Mutating a nanobody against a Halovibrio salipaludis sulfotransferase family protein

Target sequence: MQLLVETKKKAFEDLGFPVADQRQAEKLYDSFYFKGEYGPIIEFCKYGQVFQDVPFSCPELFKYLDKYYPGSKFILTIRDDEDQWYKSITRFHAKRYGSHGKTPTAEDLKCARYVRKGFMYNTVKLHGTSDDDPYNEEIMKAHYRKHNSDVYEYFKNRPNDLLVINVSDKNAYQRFINFIGIDSPYTGFPWENRT

Starting nanobody sequence: EVKLVESGGGLVQPGGSLRLSCAASGSIDGIYLMGWYRQTPGKQRDLVADITFNRQAVYGDSVKGRFTISRDNTKNTVYLQMNSLKPEDTAVYYCYGVAVDSGKYWGQGTQVTVSS

Backbone model:
């Protein structure tokens, strides 16, 4: 089951699902995703049941995972609107990798140390932005819309293979557990109960 | 532009039934969630029911067991079968939809009146 969401792995672990090592997945993303060499990423998926965030949330890869792991289920998370999505990412990156609360420059991304020095520059490659404006609002929102549309279009005739949720919706957890087909002793996602 | 058009509202006696329809038209690819809210004067809109494109439905507590929501993905149309209607079900019923790009759409509303 592939998860294309901001969902923390704890929700799946609390339900007893083996969640793949995210740091190892990030290394494969860095080494292979942008080269179009999906083989190592696909092979990695033999060693877990739940896969989240990059590279599994990225364009095109979900089609290959669907092909090589028939019967997989996919979850696409959306936000309240594209402004919320954009602000959430840019605020998070500004705090972690930027200077003085501003969004990171291309140089900030190339010098940031996460996974390896320069790993965060992959944000520019992923969104199709440029060094002059790595967090261009229009380009990033177009990426959000295009990726979400491509995922929906791919699964539109197979509605039992894709769940689309906004985790901020009060019914998101119930739809999530119904989709994966299990009983849950919990009433919500773990982060809903921690603040 | 996406438009949601409701139909099927009207006046009905207590214990009666109505069927609401809402059709989405325009550039509507990716409406993953469709449903109904209702509003009485002076109050906020309350969820009546909604349904995902994979047909997972959710109902408000006051209508569970009496109302049934369904959808036809090929027509981008959602239906609300309302049975055992009560005077407290009197409201304007608004269709709404949510697209995968987070776009949200509302219909103009249709009046449902349950009165003897």
């Amino acid at each position: 089951m592939q998860l294309l969401v901001e969902t923390k792995k704890k929700a799946f672990e609390d339900l007893g699902f083996p969640v793949a090592d995210q740091r190892q997945a990030e290394k494969l993303y860095d080494s292979f995703y942008f080269k179009g060499e999906y083989g190592p990423i696909i092979e990695f998926c033999k060693y877990g049941q739940v896969f989240q965030d990059v590279p599994f949330s990225c364009p095109e890869l979900f089609k290959y995972l669907d092909k090589y792991y028939p019967g997989s289920k996919f979850i696409l998370t959306i936000r309240d609107d594209e402004d919320q999505w954009y602000k959430s990412i840019t605020r998070f990156h500004a705090k972690r990798y930027g200077s003085h609360g501003k969004t990171p420059t291309a140089e900030d991304l190339k010098c940031a140390r996460y996974v390896r020095k320069g790993f965060m520059y992959n944000t520019v490659k992923l969104h199709g932005t440029s060094d002059d404006d790595p967090y261009n609002e229009e380009i990033m929102k177009a990426h959000y819309r295009k990726h979400n549309s491509d995922v929906y279009e791919y699964f539109k005739n197979r509605p039992n293979d894709l769940l689309v949720i906004n985790v901020s919706d009060k019914n998101a957890y119930q739809r999530f557990i119904n989709f994966i087909g299990i009983d849950s002793p919990y009433t919500g996602f773990p982060w809903e109960n921690r603040t | 532009e996406v438009k949601l058009v409701e139909s099927g509202g009207g006046l009905v006696q207590p214990g009666g039934s109505l069927r609401l329809s809402c059709a989405a038209s325009g550039s509507i690819d990716g409406i993953y969630l469709m449903g109904w809210y209702r509003q009485t004067p002076g109050k906020q809109r309350d969820l009546v029911a909604d349904i995902t494109f994979n047909r997972q439905a959710v109902y408000g507590d006051s209508v569970k067991g009496r109302f049934t929501i369904s959808r036809d993905n090929t027509k981008n149309t959602v239906y609300l079968q309302m049975n055992s209607l009560k005077p407290e079900d009197t409201a304007v019923y608004y269709c709404y939809g949510v697209a995968v790009d987070s776009g949200k759409y509302w219909g103009q509303g249709t009046q449902v009146t349950v009165s003897s």

The target site spans loop residues Ile78 to Asp81, a helical face bearing Tyr144, Arg145, Asn148 and Tyr152, the loop and strand from Lys156 to Val164, and helical Asn171 and Arg175. Numbering is sequential along each chain, not an antibody scheme. Every structure and binding outcome here is a prediction, with no experiment behind it. Each design mutates the parent, the best binder so far.

1. Problem: Identify the impact of p.Asp101Thr on binding strength. Solution: Predicted strength increases. In CDR3, threonine rests against target Arg145 as aspartate did, and binder Asn54 gains a hydrogen bond to the target's Pro159 backbone. An acid seems unnecessary beside this arginine. This design becomes the parent.

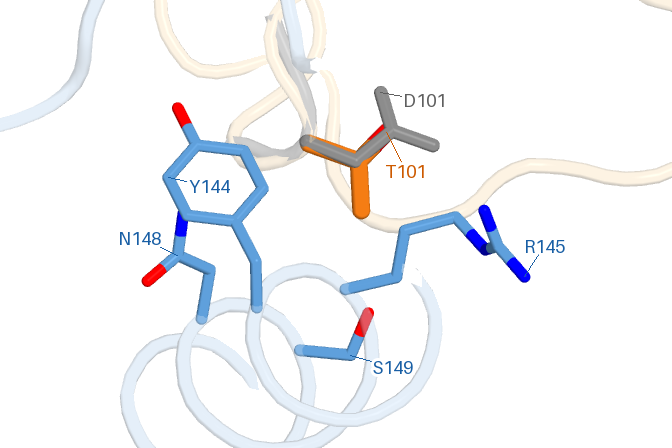
The p.Asp101Thr site with target Tyr144, Arg145 and Asn148, showing the old side chain in gray, the new in orange and target residues in blue. Each close-up shows one of several predicted models, with close polar atoms joined by dashes; the text counts only contacts that most of the models share.

2. Problem: Predict the consequence of p.Tyr32Arg with p.Thr52Asn for target engagement. Solution: Probably much weaker engagement. No reliable binding pose emerges. In the parent, CDR1 Tyr32 covers target Ile78 and Val164, while CDR2 Thr52 meets target Arg175. A charge may suit that hydrophobic patch poorly, though either mutation could contribute.

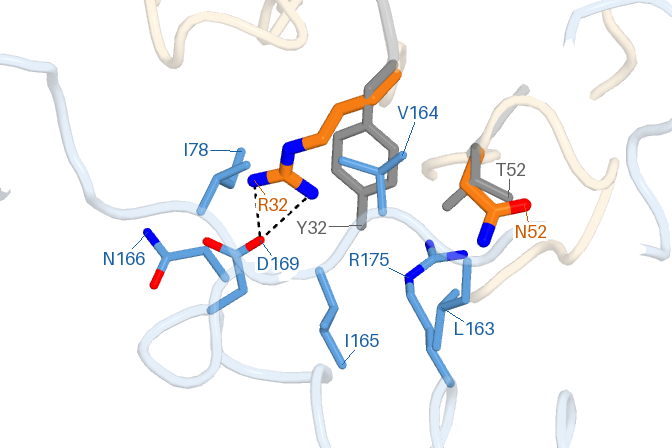
The p.Tyr32Arg and p.Thr52Asn sites with target Ile78, Val164 and Arg175.

3. Problem: Is p.Leu33Ile expected to increase affinity? Solution: No; a decrease is expected. CDR1 leucine only grazes target Arg175, and isoleucine grazes it and Asp169. Binder Asn54 loses its bond to target Pro159, so the branching next to the backbone may act indirectly, through loop shape.

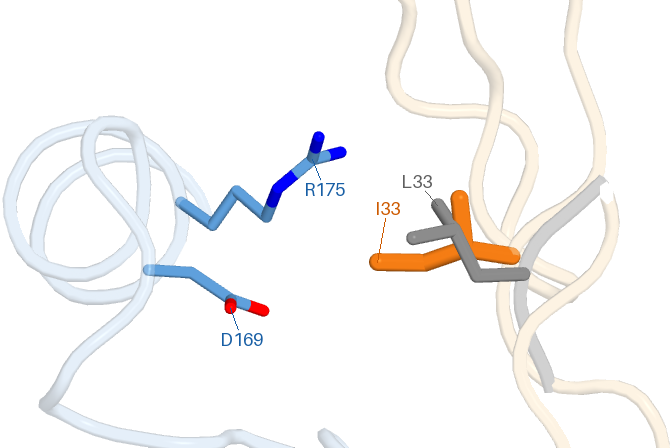
The p.Leu33Ile site with target Asp169 and Arg175.

4. Problem: How do p.Tyr32His and p.Phe53Arg affect the thermodynamic favourability of binding? Solution: It is predicted to go down. Histidine keeps target Val164 but trades Ile78 for Tyr152. In CDR2, arginine hydrogen-bonds to target Tyr152 but gives up phenylalanine's contacts with Pro159 and Leu162. Lost hydrophobic contact may outweigh the polar gains.

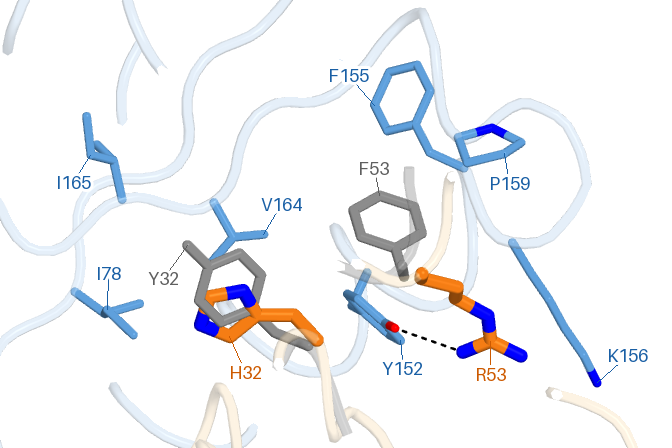
The p.Tyr32His and p.Phe53Arg sites with target Ile78, Tyr152, Pro159 and Val164.

5. Problem: Identify the impact of p.Asp29Ala with p.Thr52Asn on binding strength. Solution: Computed strength increases. Neither residue at CDR1 position 29 holds a steady contact, although the starting aspartate lay near like-charged target Glu153. Asn52 still meets target Arg175, binder Gln56 now lies against that arginine and bonds to its backbone, and binder Phe53 reaches target Lys156. Credit cannot be divided, but tolerance of Asn52 implicates Arg32 in design 2. Both mutations enter the parent.

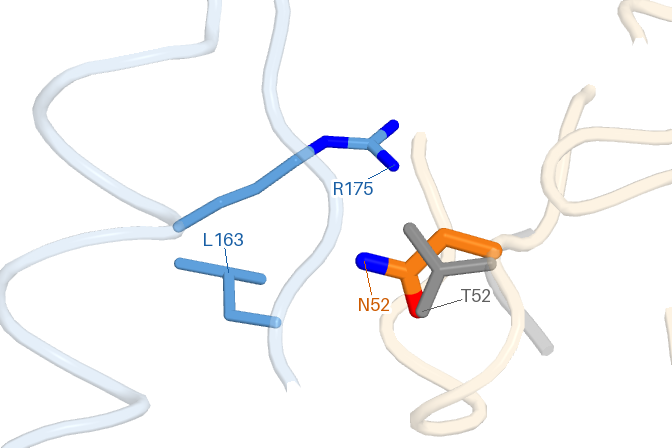
The p.Thr52Asn site with target Leu163 and Arg175.

6. Problem: Predict the consequence of p.Ser102Arg with p.Lys104Phe for target engagement. Solution: Probably much weaker engagement. CDR3 Ser102 loses hydrogen bonds to target Tyr144 and the Arg79 backbone, and its replacement sits beside target Arg145, where repulsion is plausible. Phenylalanine also forfeits Lys104's bond to the target's Asp80 backbone.

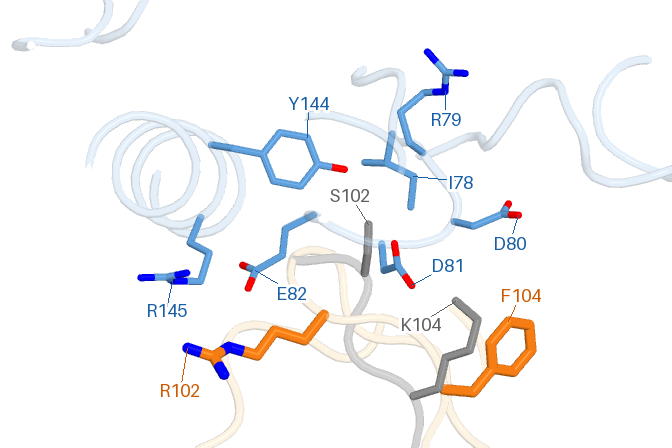
The p.Ser102Arg and p.Lys104Phe sites with target Arg79, Asp80, Tyr144 and Arg145.

7. Problem: Are p.Phe53Tyr and p.Asn54Tyr together expected to increase affinity? Solution: No; a large decrease is expected. Tyr53 keeps only target Tyr152 and Lys156. Tyr54 exchanges asparagine's bonds to the target's Pro159 and Leu162 backbones for one to Phe155. The pose moves, and binder Asn52 and Gln56 leave target Arg175, suggesting too much bulk in CDR2.

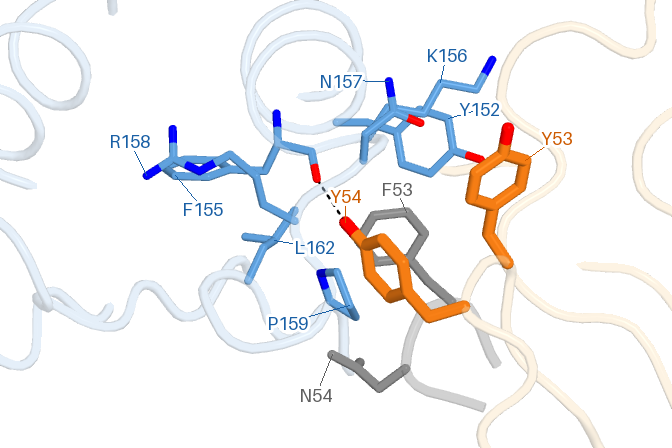
The p.Phe53Tyr and p.Asn54Tyr sites with target Tyr152, Phe155, Lys156 and Pro159.

8. Problem: How does p.Phe53Trp affect the thermodynamic favourability of binding? Solution: It is predicted to go down. Tryptophan keeps most of phenylalanine's contacts and reaches target Phe155, but binder Asn52 and Gln56 again leave target Arg175. The larger ring may push CDR2 out of place.

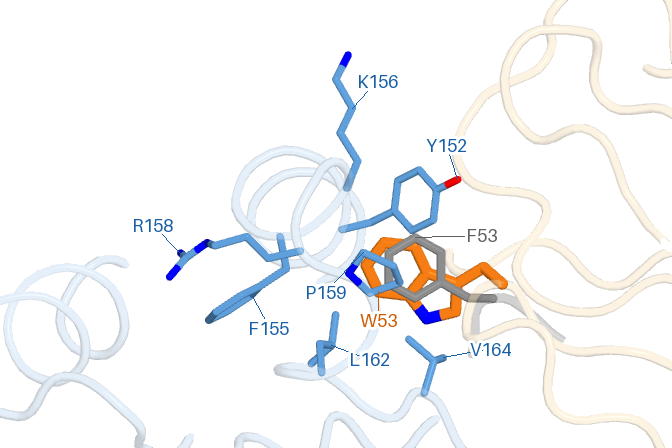
The p.Phe53Trp site with target Tyr152, Phe155, Pro159 and Leu162.

9. Problem: Identify the impact of p.Phe53Asn with p.Gln56Ser on binding strength. Solution: Modelled strength increases. Asn53 trades aromatic packing for hydrogen bonds to the target's Leu162 and Val164 backbones, and binder Asn52 also bonds to the Val164 backbone. Ser56 bonds to target Arg175 through its own backbone, and binder Ile31 and Tyr32 engage target Tyr152. Binder Asn54 and Lys104 lose their bonds. Small polar residues may let CDR2 settle against the strand, though neither mutation is tested alone. This design becomes the parent.

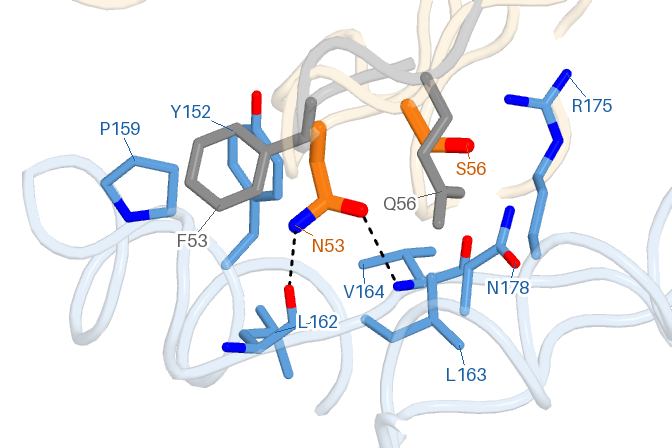
The p.Phe53Asn and p.Gln56Ser sites with target Leu162, Val164 and Arg175.

10. Problem: Predict the consequence of p.Tyr32Gly with p.Asn52Val for target engagement. Solution: Probably much weaker engagement. The binder cannot be placed with confidence. Glycine removes the ring covering target Ile78, Tyr152 and Val164, and valine's side chain cannot hydrogen-bond to the strand. Either loss could matter.

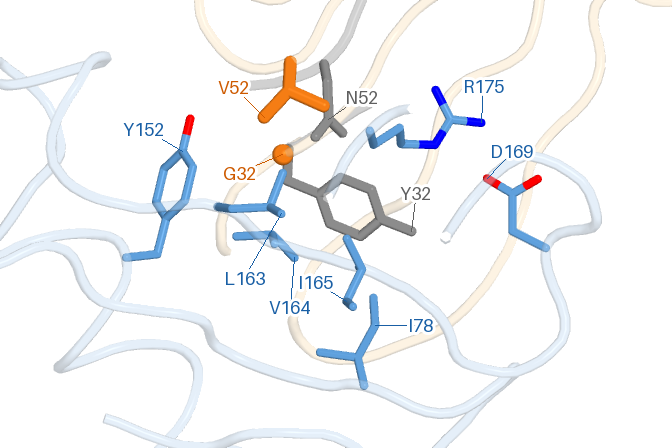
The p.Tyr32Gly and p.Asn52Val sites with target Ile78, Tyr152, Val164 and Arg175.

11. Problem: Is p.Asp50Met expected to increase affinity? Solution: No; a large decrease is expected. CDR2 Asp50 forms a salt bridge with target Arg175, which neutral methionine cannot replace, and no dependable pose remains. This lone mutation suggests that the charge pair anchors the interface.

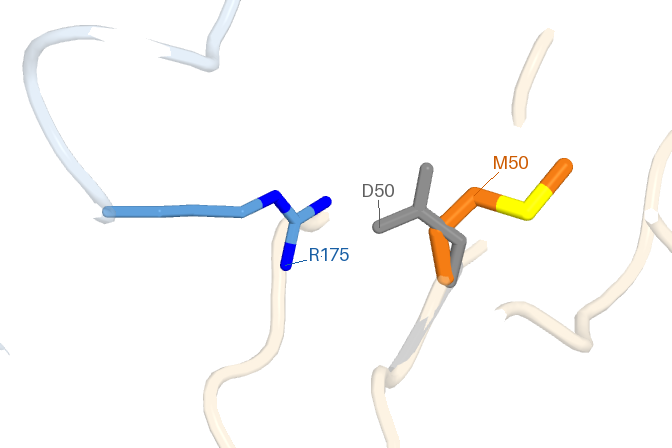
The p.Asp50Met variant laid onto the parent's pose, with target Arg175.

12. Problem: How do p.Ala57Pro and p.Ser102Gly affect the thermodynamic favourability of binding? Solution: It is predicted to be essentially unaffected. Proline drops alanine's faint CDR2 contact with target Arg175. Glycine only brushes target Arg79 to Asp81, so serine's hydrogen bonds appear dispensable, unless proline compensates. The parent is retained.

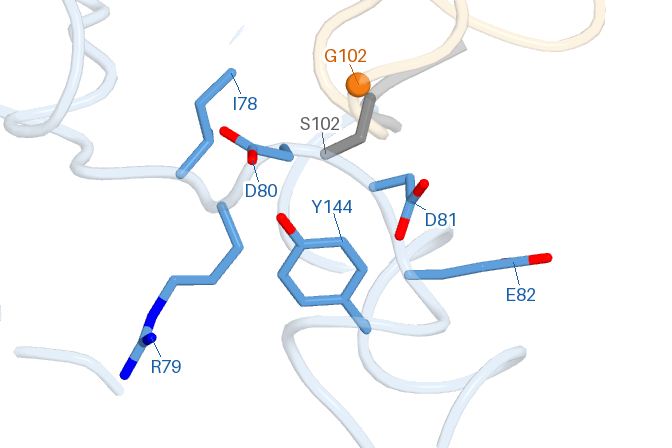
The p.Ser102Gly site with target Arg79, Asp81 and Tyr144.

13. Problem: Identify the impact of p.Val58Gly on binding strength. Solution: Predicted strength decreases. CDR2 valine sits against target Asn171, which glycine hardly reaches. Binder Asp50 gains hydrogen bonds, but binder Arg55 leaves target Pro159 and Ser102 loses its bonds. Valine may help steady the pose.

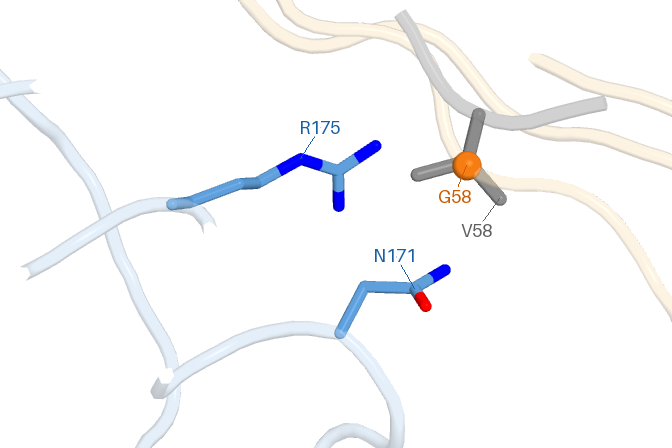
The p.Val58Gly site with target Asn171 and Arg175.

14. Problem: Predict the consequence of p.Ser56Glu with p.Val58Thr for target engagement. Solution: Probably weaker engagement. Glutamate leans on target Arg175 and hydrogen-bonds to Asn178, while threonine only skims Asn171. Binder Asn54 regains its backbone partners, but Asn52 and Asn53 lose their bonds to target Val164, perhaps the costlier change.

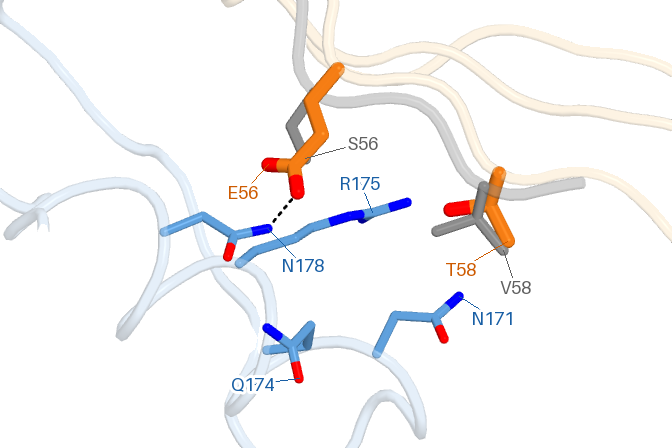
The p.Ser56Glu and p.Val58Thr sites with target Asn171, Arg175 and Asn178.

15. Problem: Are p.Asn52Lys and p.Ser56Gln together expected to increase affinity? Solution: No; a large decrease is expected. No convincing pose is found. Earlier parents carried Gln56, so suspicion falls on lysine, which replaces a strand-bonding amide with a long, positive side chain near target Arg175.

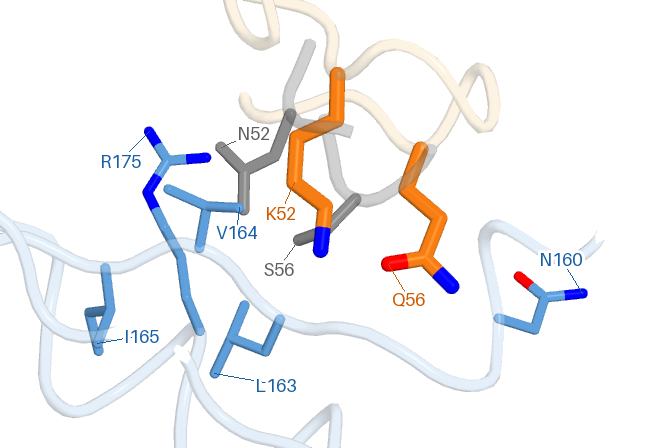
The p.Asn52Lys and p.Ser56Gln sites with target Val164 and Arg175.

16. Problem: How does p.Ala57Asp affect the thermodynamic favourability of binding? Solution: It is predicted to stay about the same. Like alanine, aspartate makes only glancing contact with target Arg175, and no salt bridge forms. Binder Arg55 leaves target Pro159 at little apparent cost. The parent is retained.

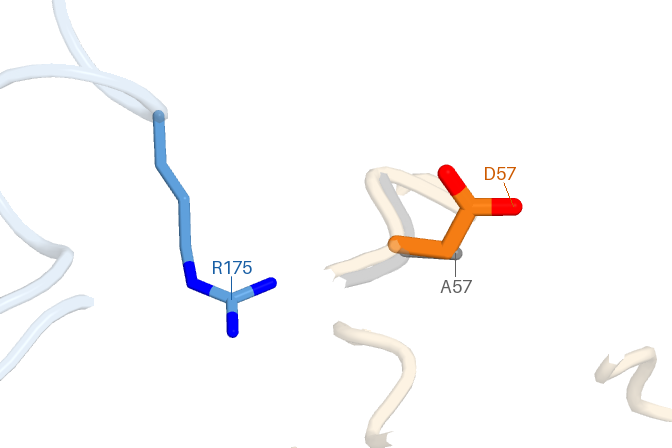
The p.Ala57Asp site with target Arg175.

17. Problem: Identify the impact of p.Gly30Tyr with p.Ser102Glu on binding strength. Solution: Computed strength decreases. In CDR1, tyrosine turns a faint contact with target Tyr152 into packing against Ser149, Tyr152 and Glu153. Glutamate loses serine's bonds and brings negative charge near target Asp81, while binder Ser56 loses its bond to target Arg175. Repulsion may contribute, but the mutations are not separated.

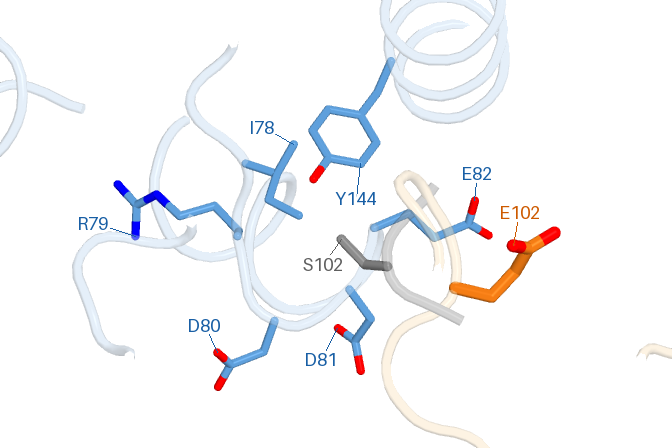
The p.Ser102Glu site with target Arg79, Asp80, Asp81 and Glu82.

The best overall is design 9, carrying p.Asp29Ala, p.Thr52Asn, p.Phe53Asn, p.Gln56Ser and p.Asp101Thr. Its interface is confidently modelled, and it is predicted to bind far better than the starting nanobody.

Final sequence: EVKLVESGGGLVQPGGSLRLSCAASGSIAGIYLMGWYRQTPGKQRDLVADINNNRSAVYGDSVKGRFTISRDNTKNTVYLQMNSLKPEDTAVYYCYGVAVTSGKYWGQGTQVTVSS

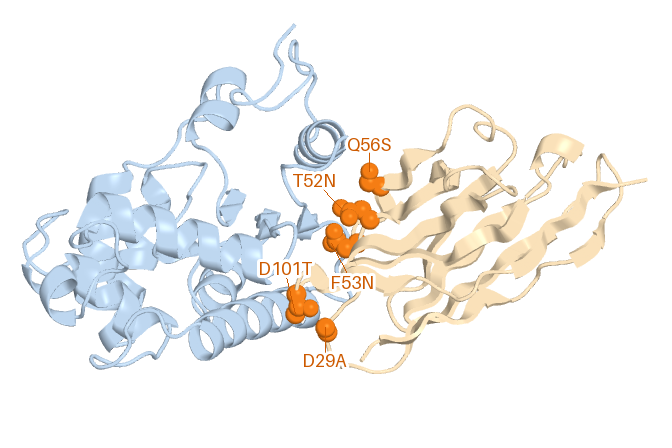
The whole final complex, with the target pale blue, the binder pale orange and side chains that differ from the start as orange spheres.

The predictions favour an acid at binder position 50 to pair with target Arg175, and tyrosine at 32 over target Ile78, Tyr152 and Val164. They favour asparagines at 52 and 53 to bond with the target strand's backbone, alongside serine at 56, although these gains come from paired mutations. Leucine is preferred at 33, and valine at 58 against target Asn171. In CDR3, Thr101 suits target Arg145, while Val100, never mutated, meets target Asn148 and Tyr152. Position 102 appears to want a small, uncharged residue, and 57 seems permissive.

The predictions argue against removing Asp50, shrinking Val58 or enlarging the ring at 53. Less certainly, they disfavour replacing Tyr32, placing positive charge at 52, or putting a long, charged side chain at 102.